Student: The target is a bacterial Hpt domain-containing protein, with this sequence: MNDKIKPVFDRKHAMGITDGDTKFLKELMEMFNDDYPEKLDDISKAIKEKNFNALDKTAHSLKGSSGNLGLTGVYELSWKLEKLGKAKDIEDTNKTLDELKEELERFSKFISKPGWEEE

The starting design is a 72-residue minibinder: MTILERLQHVRAKTKYAIRKTEVSIVQLKQAVKESGTDEDKQALADAQDKYVVLLQILPEYNDLVARKKAKQ

Predicted structure:
Amino acid sequence: MNDKIKPVFDRKHAMGITDGDTKFLKELMEMFNDDYPEKLDDISKAIKEKNFNALDKTAHSLKGSSGNLGLTGVYELSWKLEKLGKAKDIEDTNKTLDELKEELERFSKFISKPGWEEE
Amino acid sequence: MTILERLQHVRAKTKYAIRKTEVSIVQLKQAVKESGTDEDKQALADAQDKYVVLLQILPEYNDLVARKKAKQ
Repeated sequence: MNDKIKPVFDRKHAMGITDGDTKFLKELMEMFNDDYPEKLDDISKAIKEKNFNALDKTAHSLKGSSGNLGLTGVYELSWKLEKLGKAKDIEDTNKTLDELKEELERFSKFISKPGWEEE
Repeated sequence: MTILERLQHVRAKTKYAIRKTEVSIVQLKQAVKESGTDEDKQALADAQDKYVVLLQILPEYNDLVARKKAKQ
């Protein structure tokens, strides 16, 4: 049995979307990497201001973007934030935001490695 | 390339992938109708799933391009 680190994204899904074009895959992931910091800032601001409508909408957007690319960890954490926004429940939002930040940092670190798209 | 040029390039590649997938779906529907093998049915389902995802990705590019332009 391999003691496996959880993958950053579902490679089979992402390779299916791109028909095995690893350059296209790299371009898609780099666009997500360029986009998510603004969404993360918006989520953080929404939590600080207890703006549950903004939290719901921005978390939903990040959930959609991450799901499209198979970023399963980001997807699940964004979905949890979306549900917390709909419930107007502030209590777990800071912990979930911290987990989301860690998962997104893991993603960014992974795709910063030369040749990651060819693995 | 500039950031906007890179985004426009990826948008074009996504549109191309959408068109290719549409052609594949037409061909696979015919293959399922003619032979109906499990392999053809699975390939059709996979192409349809890919098509939905690509159609969801495309408007994200349009939004991102607009936001990058607004910051210039």

How does it sit on the target?

Tutor: The complexes are computer models, so both structures and binding outcomes are predicted rather than measured. Two binder helices lie against a mostly helical site. On the first, L7 and V10 rest on target M31, while K13 pairs with target D21 and E27. On the second, K50 pairs with target D19, V53 and I57 meet target N68, and Y61 covers target L28 and M31. Farther along, R67 and K71 reach target E38. This design begins as the current lead.

Student: What does V10->M do to binding?

Tutor: It weakens predicted binding. Valine, on the first helix, lies against target E27 and M31, and methionine also reaches target F24 and L28. The extra contact doesn't pay, perhaps because the space suits a compact side chain.

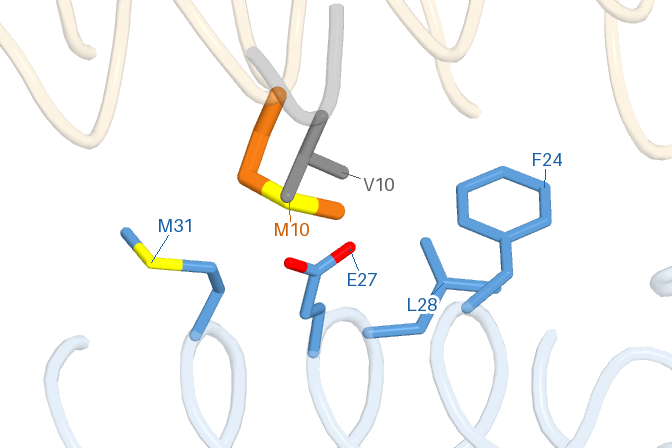
V10->M beside target F24, E27, L28 and M31, with the old side chain gray, the new one orange and target residues blue. The close-ups each come from a single predicted structure, whose polar contacts are dashed; the text follows the consensus of the predictions, so the two can differ.

Student: Can you help me understand how Q56->Y affects recognition of the target?

Tutor: Predicted recognition suffers badly. Glutamine and tyrosine both only graze target N68 from the second helix, so the contacts don't explain the loss.

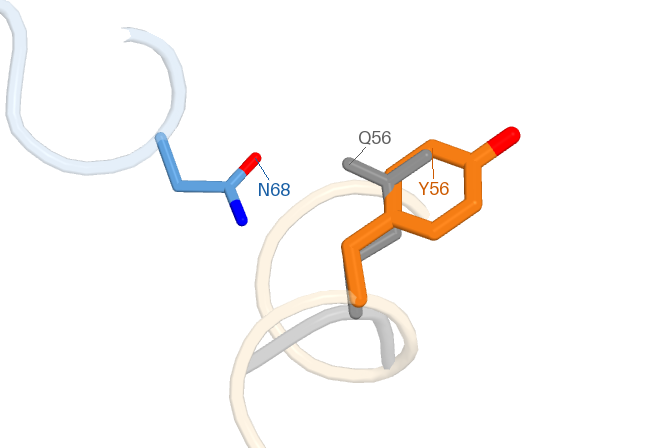
Q56->Y beside target N68.

Student: How does the I57->A variant bind compared with the current lead?

Tutor: It is predicted to bind far more weakly. Isoleucine on the second helix rests against target N68, and with alanine the binder has no reliable placement. A lone methyl group probably leaves too much space unfilled.

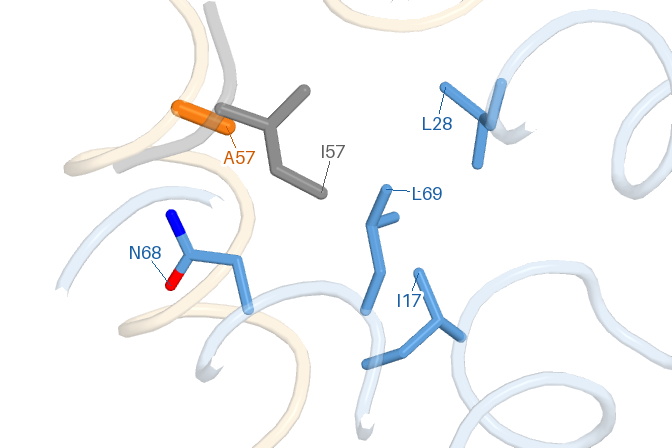
I57->A laid onto the earlier pose, with target I17, L28, N68 and L69.

Student: What is the binding consequence of L54->Y?

Tutor: Decline, as modelled. Leucine on the second helix just brushes target I17, whereas tyrosine presses against it and hydrogen bonds to its backbone. Those gains don't account for the result, though the larger ring may be awkward to accommodate.

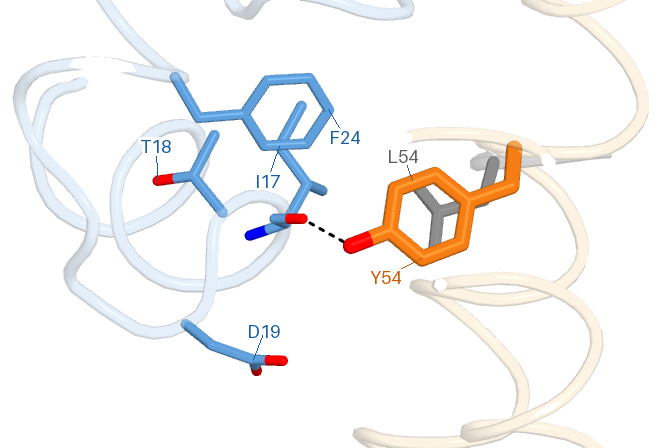
L54->Y with target I17, T18, D19 and F24.

Student: Does K13->W affect binding?

Tutor: It seems to: predicted binding weakens sharply. Tryptophan keeps lysine's contact with target F24 but gives up the salt bridges to target D21 and E27. Binder H9 also loses its hydrogen bond to target E27. A bulky, neutral ring appears ill suited to this acidic patch.

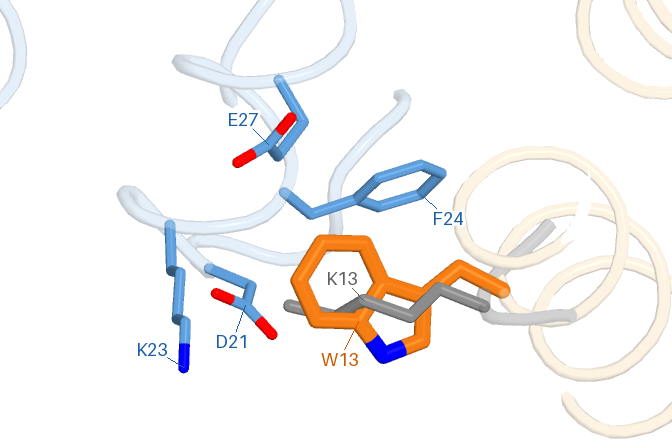
K13->W with target D21, K23, F24 and E27.

Student: How would you rate K50->V?

Tutor: Most likely very harmful, by the prediction. Lysine lies along target I17 and forms a salt bridge with target D19. Valine has neither the reach nor the charge, which may be why no dependable complex emerges.

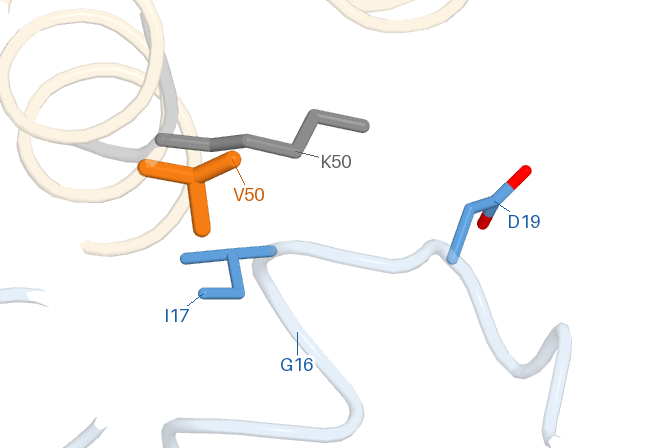
K50->V with target G16, I17 and D19.

Student: What does V10->H do to binding?

Tutor: It greatly weakens predicted binding. Valine fits against target E27 and M31, but histidine leaves the binder's position uncertain. As with methionine, size may be the trouble, here compounded by polarity beside a hydrophobic patch.

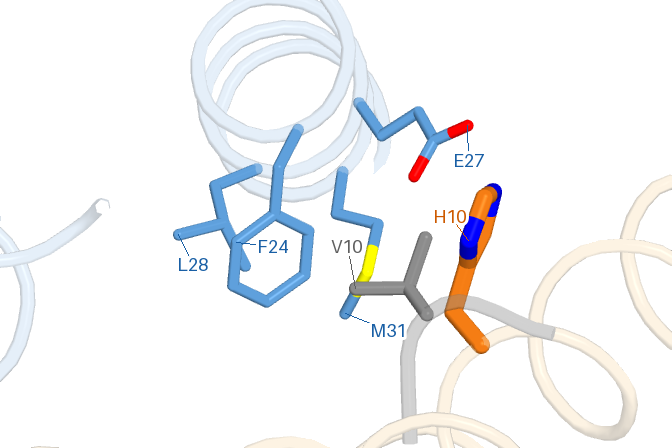
V10->H with target F24, E27, L28 and M31.

Student: I wonder how K20->E affects recognition.

Tutor: Recognition is expected to suffer severely. Lysine on the first helix sits just within reach of target D19, and the glutamate variant finds no convincing placement. Repulsion between the two acids is a plausible cause.

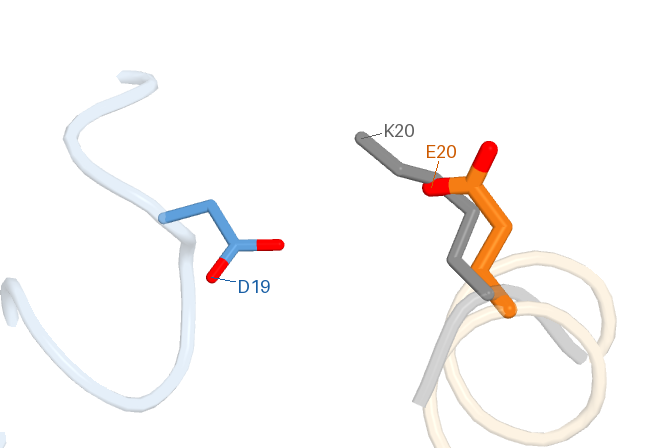
K20->E laid onto the earlier pose, with target D19.

Student: How does K71->R compare with the current lead?

Tutor: It is predicted to bind about as well. Either side chain forms a salt bridge with target E38 from the end of the second helix, so the two positive groups look interchangeable. The starting design remains the current lead.

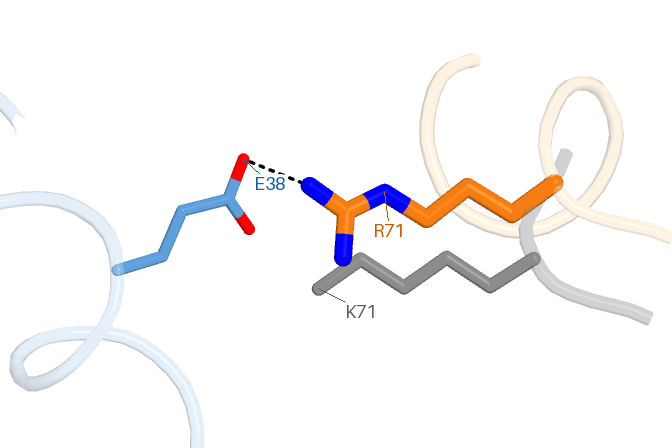
K71->R beside target E38.

Student: Briefly, what is the consequence of T14->I?

Tutor: A large predicted improvement. Threonine on the first helix hardly reaches target F24 and L28, while isoleucine settles against both. Replacing a hydroxyl with more hydrocarbon probably completes the hydrophobic packing. Next door, binder K13 loses its salt bridge to target D21 but now lies against target E27. This variant becomes the current lead, and I14 is carried forward.

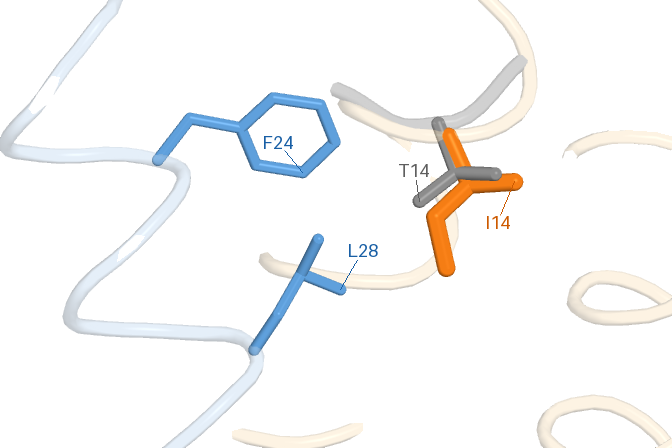
T14->I with target F24 and L28.

Student: Tell me whether L54->Q affects binding.

Tutor: Apparently so: modelled binding falls steeply. Leucine has only glancing contact with target I17, yet glutamine leaves the docking in doubt. Since tyrosine also loses ground, leucine's size and nonpolar character may matter more than that contact suggests.

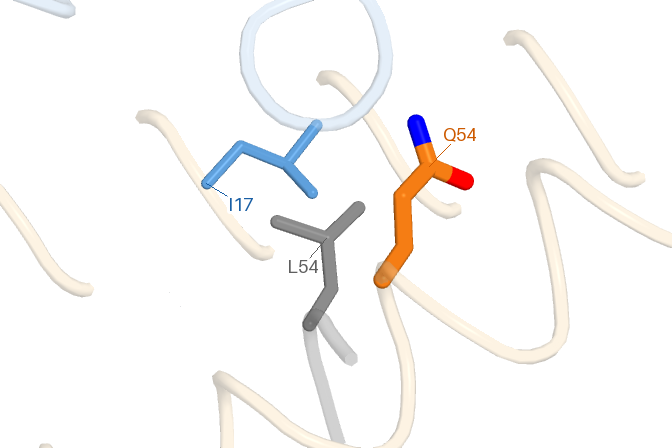
L54->Q beside target I17.

Student: How do you rate V53->L?

Tutor: Very harmful to predicted binding, most likely. In the current lead, valine nestles among target H13, I17 and N68. Leucine keeps only the histidine contact, and binder R6 loses a salt bridge to target D34. The longer side chain may keep the helix from seating properly.

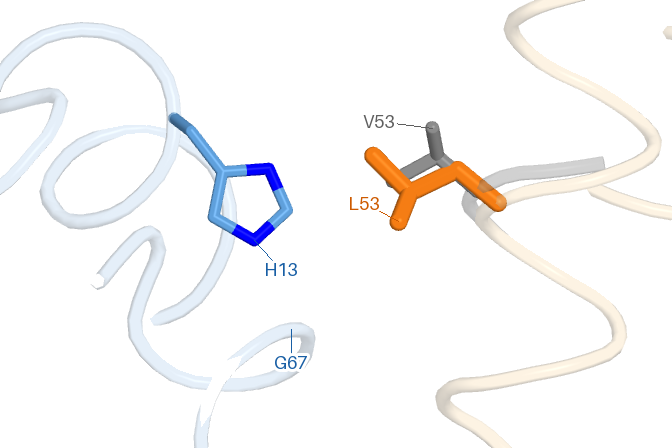
V53->L with target H13 and G67, the old binder laid onto the new pose.

Student: What does K50->E do to binding?

Tutor: It weakens predicted binding drastically. Lysine's contacts with target I17 and D19 give way to an arrangement too uncertain to read. Valine removes the positive charge and glutamate reverses it, so both results suggest that the salt bridge matters.

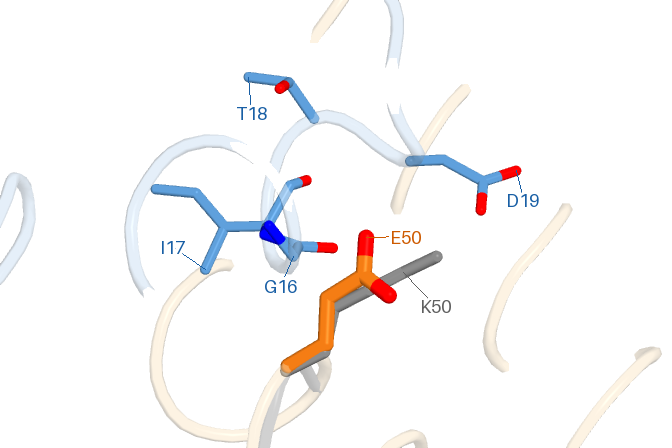
K50->E laid onto the earlier pose, with target G16, I17, T18 and D19.

Student: Could you explain the effect of I57->T on recognition?

Tutor: Computed recognition suffers greatly. Threonine still meets target N68, as isoleucine does, but the binder shifts on the target. Together with the alanine result, this suggests that hydrophobic bulk here holds the helix in place.

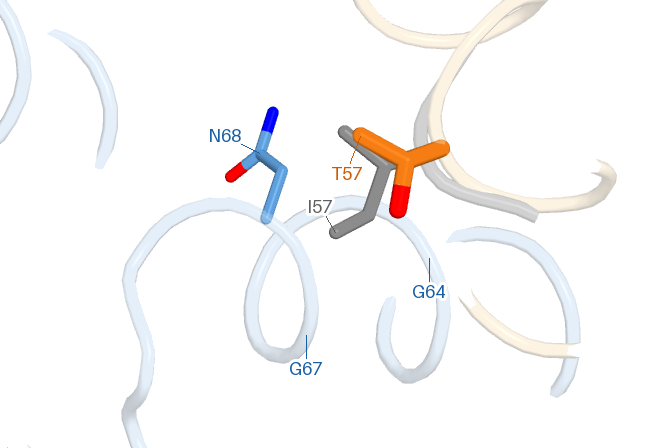
I57->T with target G64, G67 and N68, the old binder laid onto the new pose.

Student: How does the Y16->F variant bind relative to the current lead?

Tutor: Much the same, in the prediction. Neither ring makes lasting contact with the target from this spot on the first helix, so the hydroxyl seems dispensable. The current lead keeps Y16.

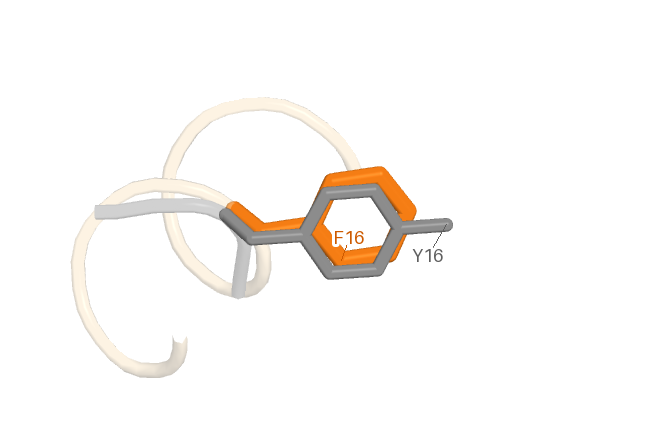
Y16->F, with no target residue close enough to be drawn.

Student: A verdict on the consequence of K13->L?

Tutor: Decline, the model predicts. Leucine retains contact with target F24 but loses lysine's packing and salt bridge with target E27. Binder H9 again loses its hydrogen bond to that glutamate, and a new salt bridge to it from binder R6 apparently can't compensate. As with tryptophan, hydrophobic contact alone seems insufficient.

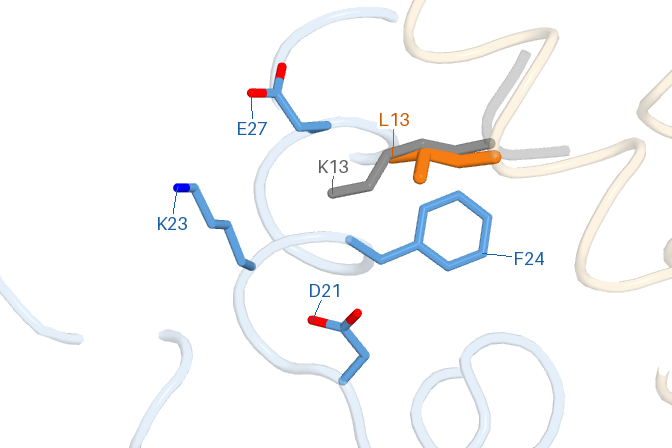
K13->L with target D21, K23, F24 and E27.

Student: Does L7->A affect binding?

Tutor: It seems to: predicted binding improves. Leucine on the first helix leans on target M31, which alanine scarcely reaches. Elsewhere, binder K68 gains a salt bridge with target E38, although binder R67 approaches the like-charged target K39 and binder E60 loses a hydrogen bond to target S65. These mixed changes offer no clear explanation, but less bulk may let the helices settle better. This variant, with A7 and I14, becomes the current lead.

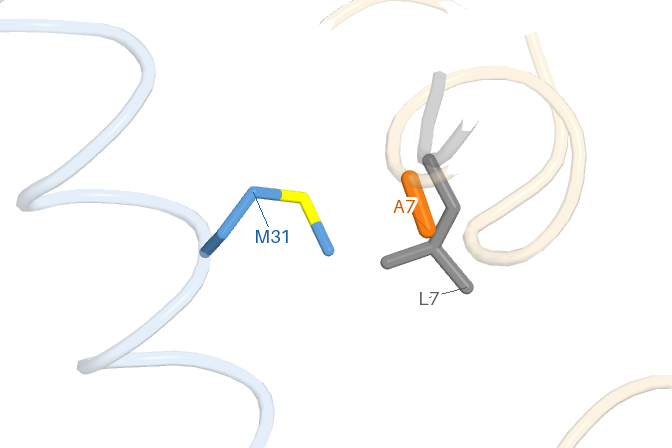
L7->A beside target M31.

Student: How would you rate K20->Y?

Tutor: Most likely neutral for predicted binding. In the current lead, lysine forms a salt bridge with target D19, which tyrosine merely skims. That bridge seems optional, so glutamate's earlier harm probably comes from adding negative charge. K20 stays.

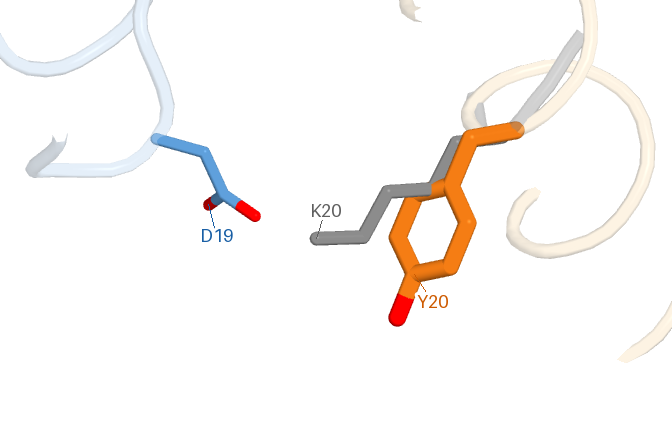
K20->Y beside target D19.

Student: Which design ranks best overall?

Tutor: The one carrying L7->A + T14->I. It is predicted to bind far better than the start, and its interface is modelled with confidence.

Its sequence is: MTILERAQHVRAKIKYAIRKTEVSIVQLKQAVKESGTDEDKQALADAQDKYVVLLQILPEYNDLVARKKAKQ

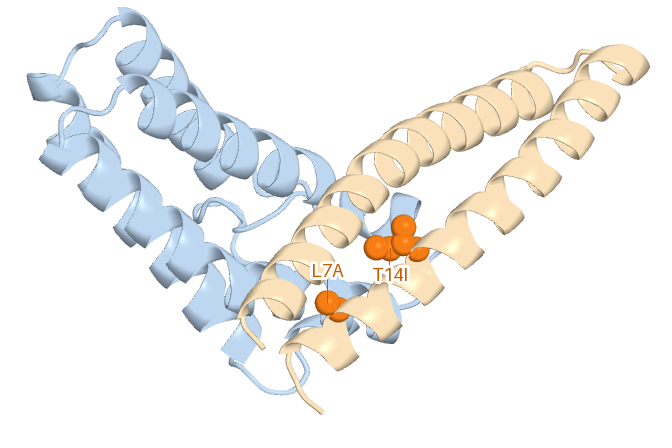
The whole final complex, with the target pale blue, the binder pale orange and the side chains from L7->A + T14->I as orange spheres.

Student: What does this target want from a binder?

Tutor: The predictions favor closely fitted hydrophobic side chains. Target F24, L28 and M31 take binder I14, a compact V10 and Y61, with alanine preferred over leucine at binder position 7. Around target I17 and N68, the binder does best keeping V53, L54, Q56 and I57.

They also favor positive charge facing the surrounding acids, especially binder K13 at target E27 and binder K50 at target D19, where lysine supplies both packing and a salt bridge. Lysine or arginine serves at binder position 71. Binder R6, H9, E60, R67 and K68 add polar contacts, though no variant tests them or Y61 directly.

The changes to avoid, on these predictions, are acids near target D19, loss of charge at binder positions 13 and 50, larger side chains at 10, 53, 54 and 56, polar ones at 54 and 57, and a small one at 57. Extra contacts alone are no assurance of better predicted binding.